Client: How does a minibinder grip an exposed strand where backbone groups, greasy side chains and acids sit side by side? My target is a histidine kinase/HSP90-like ATPase domain-containing protein from unclassified candidate division NC10, possibly just one domain of it.

Target: MTQGLEPLPSQVGEIHLGMALERVLTCLGNVLFDEFPFVGGTTCIRHTLDPGSSPFESVTYCFAEERLFSVIWENATTDPLASSIARFGPPALRRDQGGGAGLAFLEHRWQQGDVDFIVTDFPGQDGTHSFAVEMCDARVKRGLALQTQAAEGGMGDTP

Starting binder, 91 residues: MSEKKDPPDIRLLIKYKEPIETIIEKAEEVIEEVEEELDIDLELTIEEIGPTDDEGNPGLARLFIKGDEDVDLEELLKKLKDKLKKKLGLQ

Predicted structure:
Amino acid sequence: MTQGLEPLPSQVGEIHLGMALERVLTCLGNVLFDEFPFVGGTTCIRHTLDPGSSPFESVTYCFAEERLFSVIWENATTDPLASSIARFGPPALRRDQGGGAGLAFLEHRWQQGDVDFIVTDFPGQDGTHSFAVEMCDARVKRGLALQTQAAEGGMGDTP
Amino acid sequence: MSEKKDPPDIRLLIKYKEPIETIIEKAEEVIEEVEEELDIDLELTIEEIGPTDDEGNPGLARLFIKGDEDVDLEELLKKLKDKLKKKLGLQ
């Protein structure tokens, strides 16, 4: 439980976790998306963000059974961690995935009810960093992790 | 190094308010520009999923962009999206 601070978001504008895909598309003013499959038979759509109005380059919306379970803002060069800590307090979990084969990252996770909020730092080979922020439905994520449990864990989903 | 690249097989979703014929024409222009700039051959197929209606709801189309040549897919995708956004007046 995070105390005395802002609750974790489960909504951005009119778009909320659990929203049907067609409703998400209706709410978005954006009109061009990448579409690609994701784990467990889920599907994602992604659109770019205007550099003048956002520190992130893009946002991805992921759907399970056509219901939104995750929103991921991607590839910021401005570190969102300090502001996230100021809003939500210290993260409940921190995971360091040391640099194997181009998959180095440092994950910070806040958990509140059915919502997870995740800030991930991806260090580049040249000492630059990019950052991602994710707002997701913890129940759906847990269900997807169980579907992929044959991969033997190590996904940083330990409670 | 070129073996690490893949032939394009890209799928994009577009919401549009113009006639589908205009979208097709503009998308074909973008493909031609990209082909020339990158010196590659691409094939565009457009699937109209739902047309615009009189209620102000936008149409929805899927663009399939394929090629036979190995390319840097991230670079190609970024160039395609930037040009499509500009040509089609998208956000």

Consultant: It has to replace the water around those groups with suitable partners. Here the binder's first strand pairs with the target's Val31 to Glu35, while its second helix covers the target's Leu32 and Asp34. Every structure and binding outcome we discuss is a model's prediction, not a measurement.

Client: The first trial is Leu13→Phe + Leu84→Ala. The binder's Leu13 touches the target's Phe33 and Glu35, and its Leu84 rests on the target's Leu32. What happens?

Consultant: The pair ranks worse than the start. Phe13 additionally reaches the target's Leu25 and Ile45, but Ala84 hardly meets Leu32, and the binder's Arg11 loses its salt bridge to Glu35. Either replacement could be responsible.

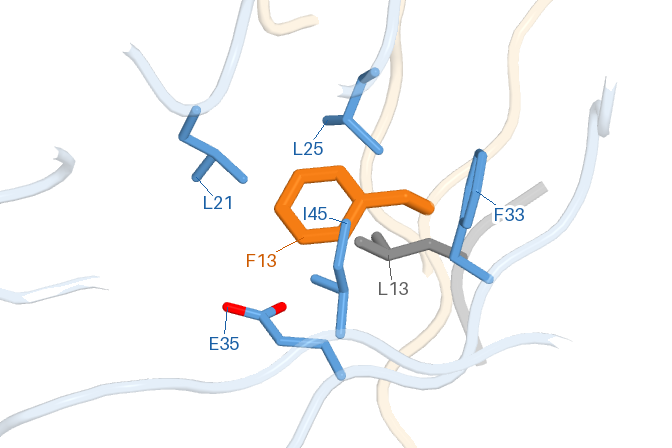
Leu13→Phe near the target's Leu25, Phe33, Glu35 and Ile45, with the old side chain gray, the new one orange and target residues blue. Only one of the repeated predictions is pictured each time, with dashes for its possible hydrogen bonds; only those that persist from model to model count as bonds in the text.

Client: What about Lys15→Leu? This binder lysine hydrogen-bonds to the backbone of the target's Leu25 and Leu28, and pairs with Val31.

Consultant: Predicted affinity is far lower, and the model cannot place the binder reliably. Lysine's amino group probably serves backbone carbonyls where the target's helix ends, which leucine cannot do.

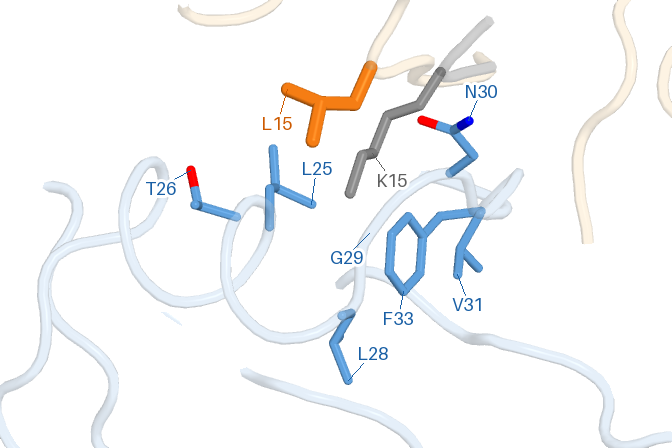
Lys15→Leu beside the target's Leu25, Leu28 and Val31.

Client: And Arg11→His + Leu12→Phe? The binder's Arg11 forms a salt bridge and a backbone bond with the target's Glu35, while Leu12 touches Asp34.

Consultant: That ranks worse. Phe12 adds contact with the target's Leu32, but His11 keeps only the backbone bond. Losing arginine's reach and charge may outweigh the added packing.

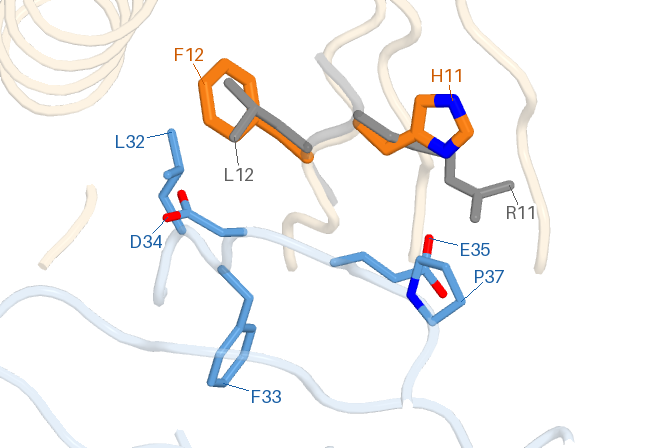
Arg11→His + Leu12→Phe with the target's Leu32, Asp34 and Glu35.

Client: Suppose we take Leu13→Ile, changing the binder side chain that lies against the target's Phe33 and Glu35.

Consultant: Predicted affinity is far higher, making this the running best. Ile13 keeps those contacts and the backbone bond to Phe33, and adds the target's Leu25. The binder's Leu60 also meets the target's Glu22. Isoleucine branches close to the backbone, which suits strands and probably fits this hydrophobic patch better.

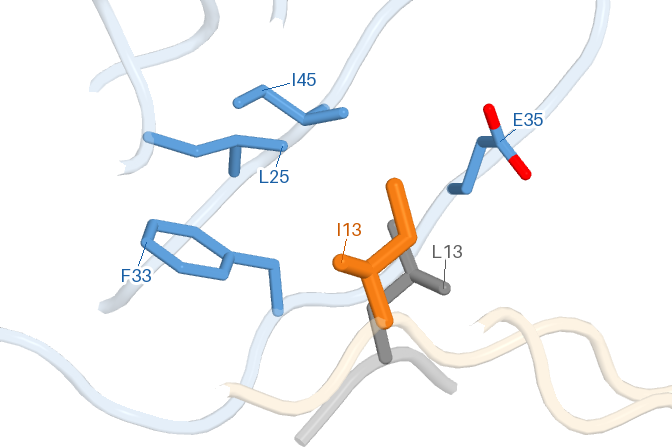
Leu13→Ile among the target's Leu25, Phe33, Glu35 and Ile45.

Client: How does Ile13→Leu + Glu74→Ser fare? The binder's Ile13 touches the target's Leu25, Phe33 and Glu35; its Glu74 has no lasting contact.

Consultant: It ranks worse than the running best. Position 13 loses Leu25, the binder's Leu60 loses Glu22, and Ser74 makes no steady contact. Given the previous trial, the return to leucine is the likely cause.

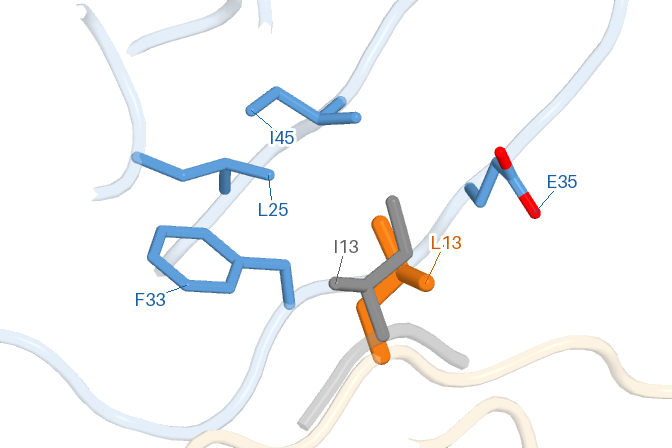
Ile13→Leu near the target's Leu25 and Phe33.

Client: What does Lys15→Leu do with Ile13 present? The lysine now packs against the target's Leu25 and Val31, besides making its hydrogen bonds.

Consultant: By the model, this design is far less likely to bind. Leu15 touches the target's Leu25 and Gly29, but the bonds to Leu25, Leu28 and Val31 disappear. Greasy contact seems a poor substitute for them.

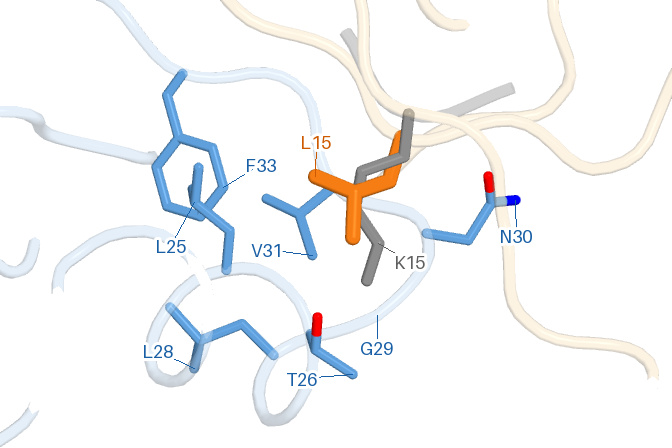
Lys15→Leu with the target's Leu25, Leu28, Gly29 and Val31.

Client: Consider Leu12→Phe + Leu60→Met. The binder's Leu12 touches the target's Asp34, and Leu60, on its third strand, touches Glu22 and Leu25 on the target's helix.

Consultant: This ranks better and becomes the running best. Phe12 spans Leu32 and Asp34, while Met60 keeps only Leu25. The binder's Gly89 and Gln91 gain backbone bonds to the target's Asn30, though Lys15 lets go of Val31. The ring may cover Leu32 usefully, but neither replacement is tested alone.

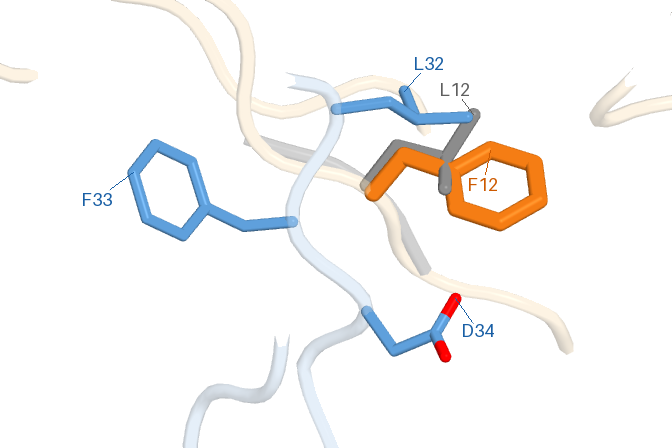
Leu12→Phe over the target's Leu32, Phe33 and Asp34.

Client: What of Gly89→Met + Gln91→Met in the binder's tail? Both bond through their backbones to the target's Asn30, and Gln91 also to Leu32.

Consultant: Predicted affinity is about the same, so the running best stays. Neither methionine holds a steady contact, while the binder's Lys15 regains its backbone bond to Val31. The tail's bonds may be dispensable, or that gain may offset them.

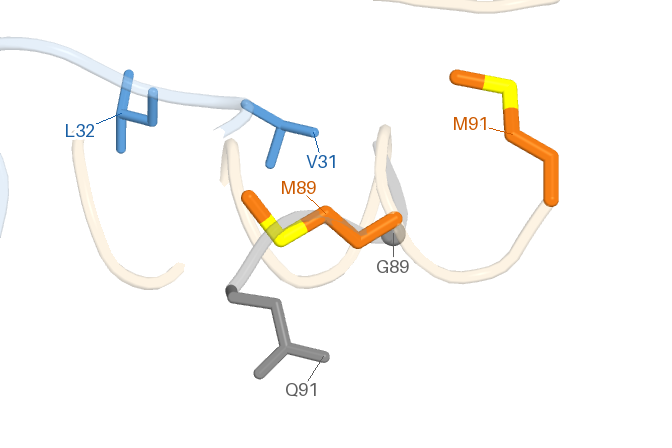
Gly89→Met + Gln91→Met near the target's Val31 and Leu32, with the old binder laid onto the new pose.

Client: And Phe12→Leu + Lys15→Trp? The binder's Phe12 covers the target's Leu32 and Asp34, and Lys15 bonds to the backbone of Leu25 and Leu28.

Consultant: The model finds binding less likely. Leu12 gives up Leu32, and Trp15 lies against the target's Gly29 and Asn30 without lysine's bonds. Both losses could contribute.

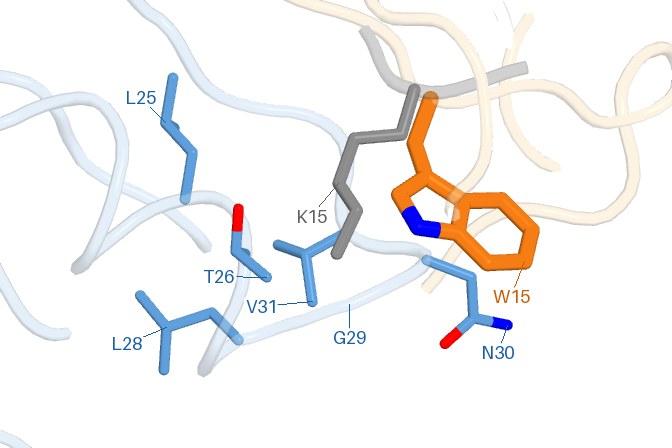
Lys15→Trp beside the target's Leu25, Leu28, Gly29 and Asn30.

Client: Does Lys86→Glu matter? That lysine, on the binder's second helix, has no stable target contact.

Consultant: The ranking is essentially unchanged, and the lysine stays. Glutamate also makes no steady contact, so the charge reversal is probably too remote to matter.

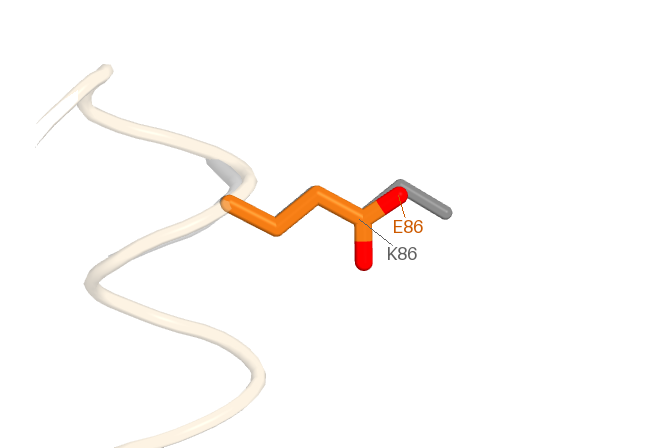
Lys86→Glu, with no target residue close enough to draw.

Client: How about Arg11→Gln? In the running best, the binder's arginine lies along the target's Glu35 and shares a backbone bond with it.

Consultant: Predicted affinity is far lower. Gln11 keeps the backbone bond but loses the packing, and the binder's Arg62 stops packing against Glu35 too. As the histidine trial suggested, this acid seems to favor a long, positive neighbor.

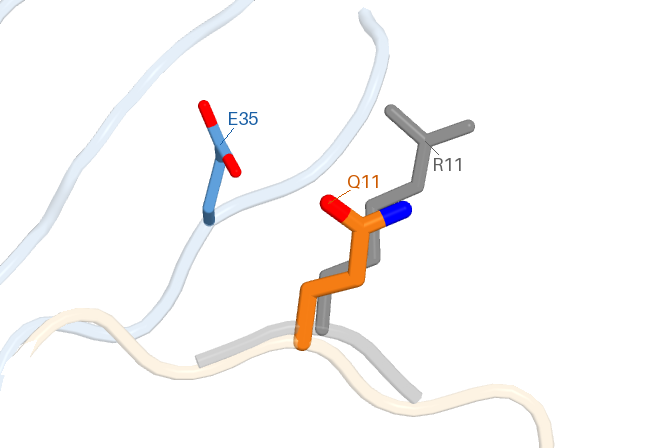
Arg11→Gln opposite the target's Glu35.

Client: Take Ile13→His + Gln91→Met. The binder's Ile13 sits against the target's Leu25, Phe33 and Glu35, and Gln91 pairs with Asn30 and Leu32.

Consultant: It ranks far worse, with no trustworthy placement of the binder. Met91 was tolerated in an earlier pair, so suspicion falls on putting histidine's polar ring into a hydrophobic patch.

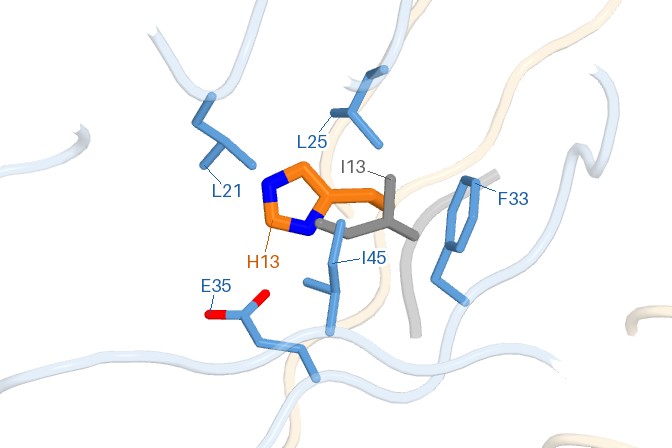
Ile13→His among the target's Leu25, Phe33, Glu35 and Ile45.

Client: What happens with Tyr16→His + Val71→Thr? Neither binder residue touches the target consistently.

Consultant: Predicted affinity is higher, and this becomes the running best. His16 meets the target's Asn30, while Thr71 has no steady contact. Nearby, the binder's Ile14 gains Leu32, Lys15 pairs with Val31 again, and Lys17 bonds to Asn30 as Gly89 releases it. Strand pairing may be more complete, though the credit cannot be divided.

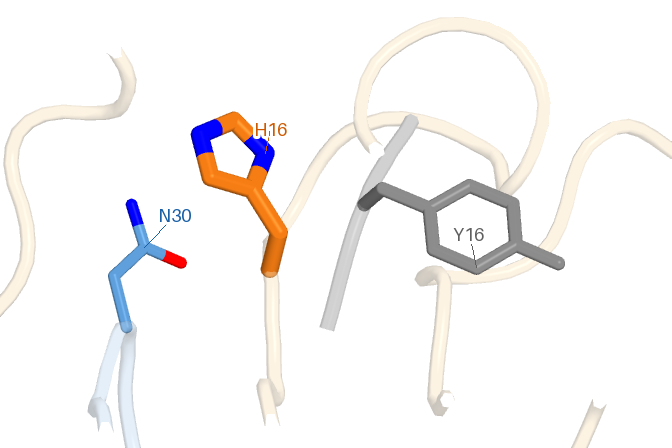
Tyr16→His beside the target's Asn30.

Client: And Ile13→Thr + Ile14→Thr? The binder's Ile13 contacts the target's Leu25, Phe33 and Glu35, and Ile14 contacts Leu32.

Consultant: The design is far less likely to bind, by the model. Thr13 hydrogen-bonds to Glu35 and Thr14 to the Val31 backbone, but packing against Phe33 goes, as do the hydrogen bonds of the binder's Lys15. Threonine branches like isoleucine, so branching alone appears insufficient without the hydrophobic bulk.

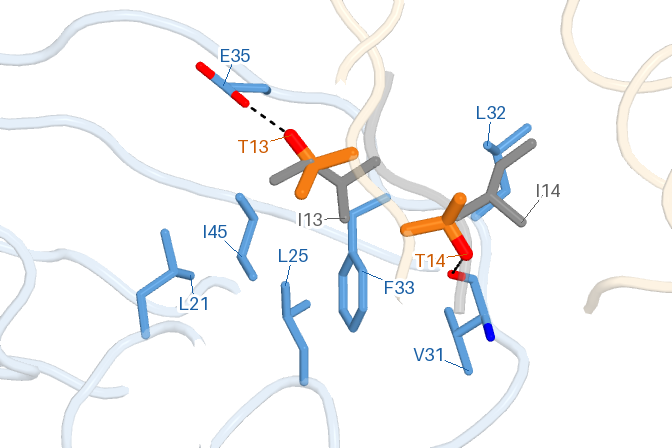
Ile13→Thr + Ile14→Thr with the target's Leu25, Val31, Leu32, Phe33 and Glu35.

Client: What about Lys15→Phe + Leu84→Phe? The binder's Lys15 bonds to the target's Leu25, Leu28 and Val31, and Leu84 touches Leu32.

Consultant: That ranks far worse. Phe84 still meets Leu32, while Phe15 touches the target's Leu25, Thr26 and Gly29 without hydrogen bonds. The earlier leucine results point to the missing lysine, although Phe84 may contribute.

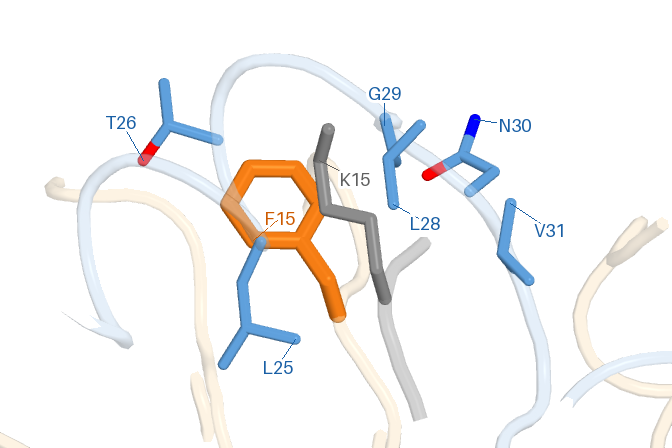
Lys15→Phe near the target's Leu25, Thr26, Leu28 and Gly29.

Client: How does Lys85→Arg compare? This binder lysine lies on the target's Leu32 and hydrogen-bonds to Thr48.

Consultant: Predicted affinity holds about level, and the running best stays. Arg85 keeps Leu32 but loses Thr48, suggesting that this hydrogen bond adds little.

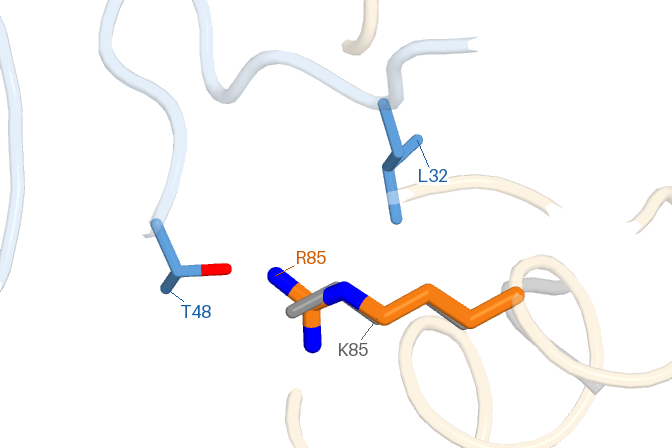
Lys85→Arg with the target's Leu32 and Thr48.

Client: And Lys17→Arg? The binder's Lys17 touches the target's Asn30 and bonds to it through its own backbone.

Consultant: It ranks about the same and is not kept. Arg17 preserves both contacts, as one might expect from a similar side chain on the same backbone.

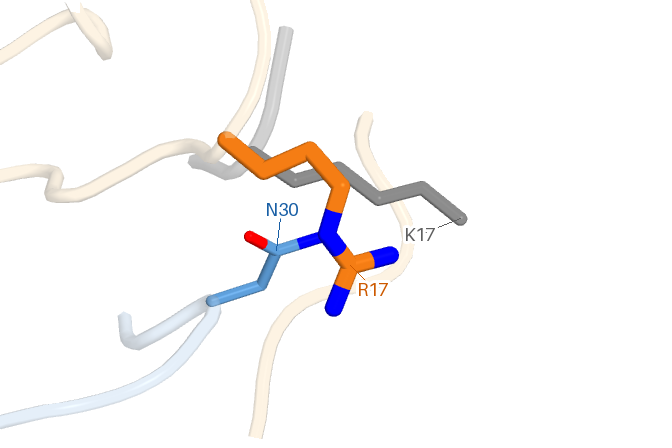
Lys17→Arg beside the target's Asn30.

Client: What comes of Lys81→Leu + Leu90→Asn? The binder's Lys81 touches the target's Leu32 and forms a salt bridge with Asp34, while Leu90 covers Asn30, Val31 and Leu32.

Consultant: Predicted affinity is lower. Leu81 keeps only Leu32, and Asn90 has no steady contact. The binder's Leu77 gains Asp34, but its Ile14, His16 and Lys17 lose contacts. The lost charge pair and the lost hydrophobic cover could both matter.

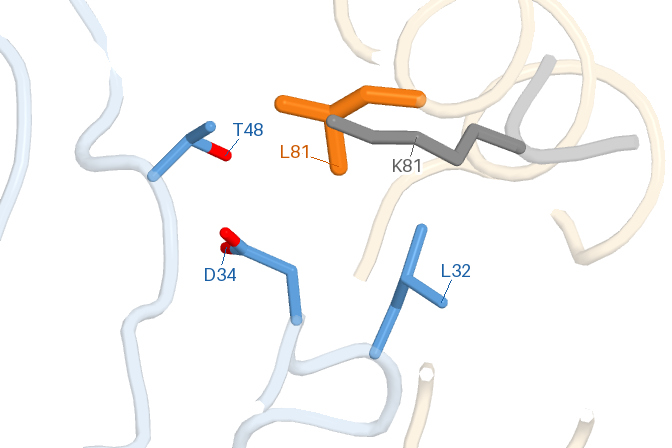
Lys81→Leu near the target's Leu32, Asp34 and Thr48.

Client: Which design is best overall?

Consultant: The one carrying Leu12→Phe + Leu13→Ile + Tyr16→His + Leu60→Met + Val71→Thr. It ranks far better than the start, and its interface is predicted with confidence.

Final binder: MSEKKDPPDIRFIIKHKEPIETIIEKAEEVIEEVEEELDIDLELTIEEIGPTDDEGNPGMARLFIKGDEDTDLEELLKKLKDKLKKKLGLQ

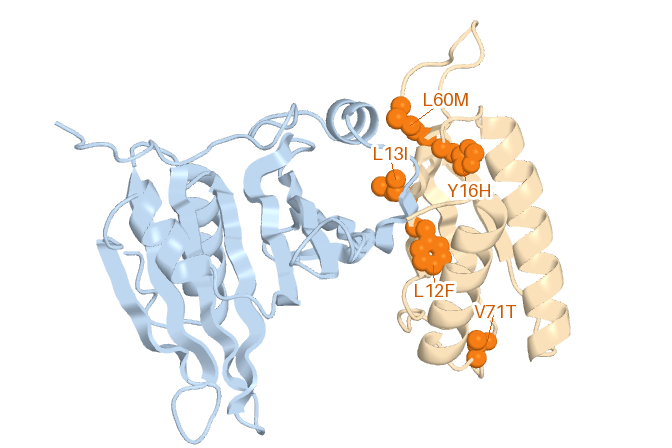
The final complex, with the target pale blue, the binder pale orange and side chains that differ from the start as orange spheres.

Client: So what does this target want from a binder?

Consultant: The predictions favor a strand paired with the target's Val31, Phe33 and Glu35, carrying three key side chains. Binder position 11 wants arginine beside Glu35, joined by Arg62. Position 13 wants isoleucine against Leu25 and Phe33. Position 15 wants lysine for the backbone of Leu25 and Leu28.

With less certainty, since the evidence comes from paired replacements, they favor the binder's Phe12, Leu84 and Leu90 around the target's Leu32, Met60 on Leu25, His16 by Asn30 and Lys81 opposite Asp34. Arginine serves about as well as lysine at binder positions 17 and 85, and position 86 tolerates a charge reversal.

The predictions argue against shorter, uncharged residues at binder position 11, polar ones at 13, and greasy or aromatic ones at 15, even where those make new contacts.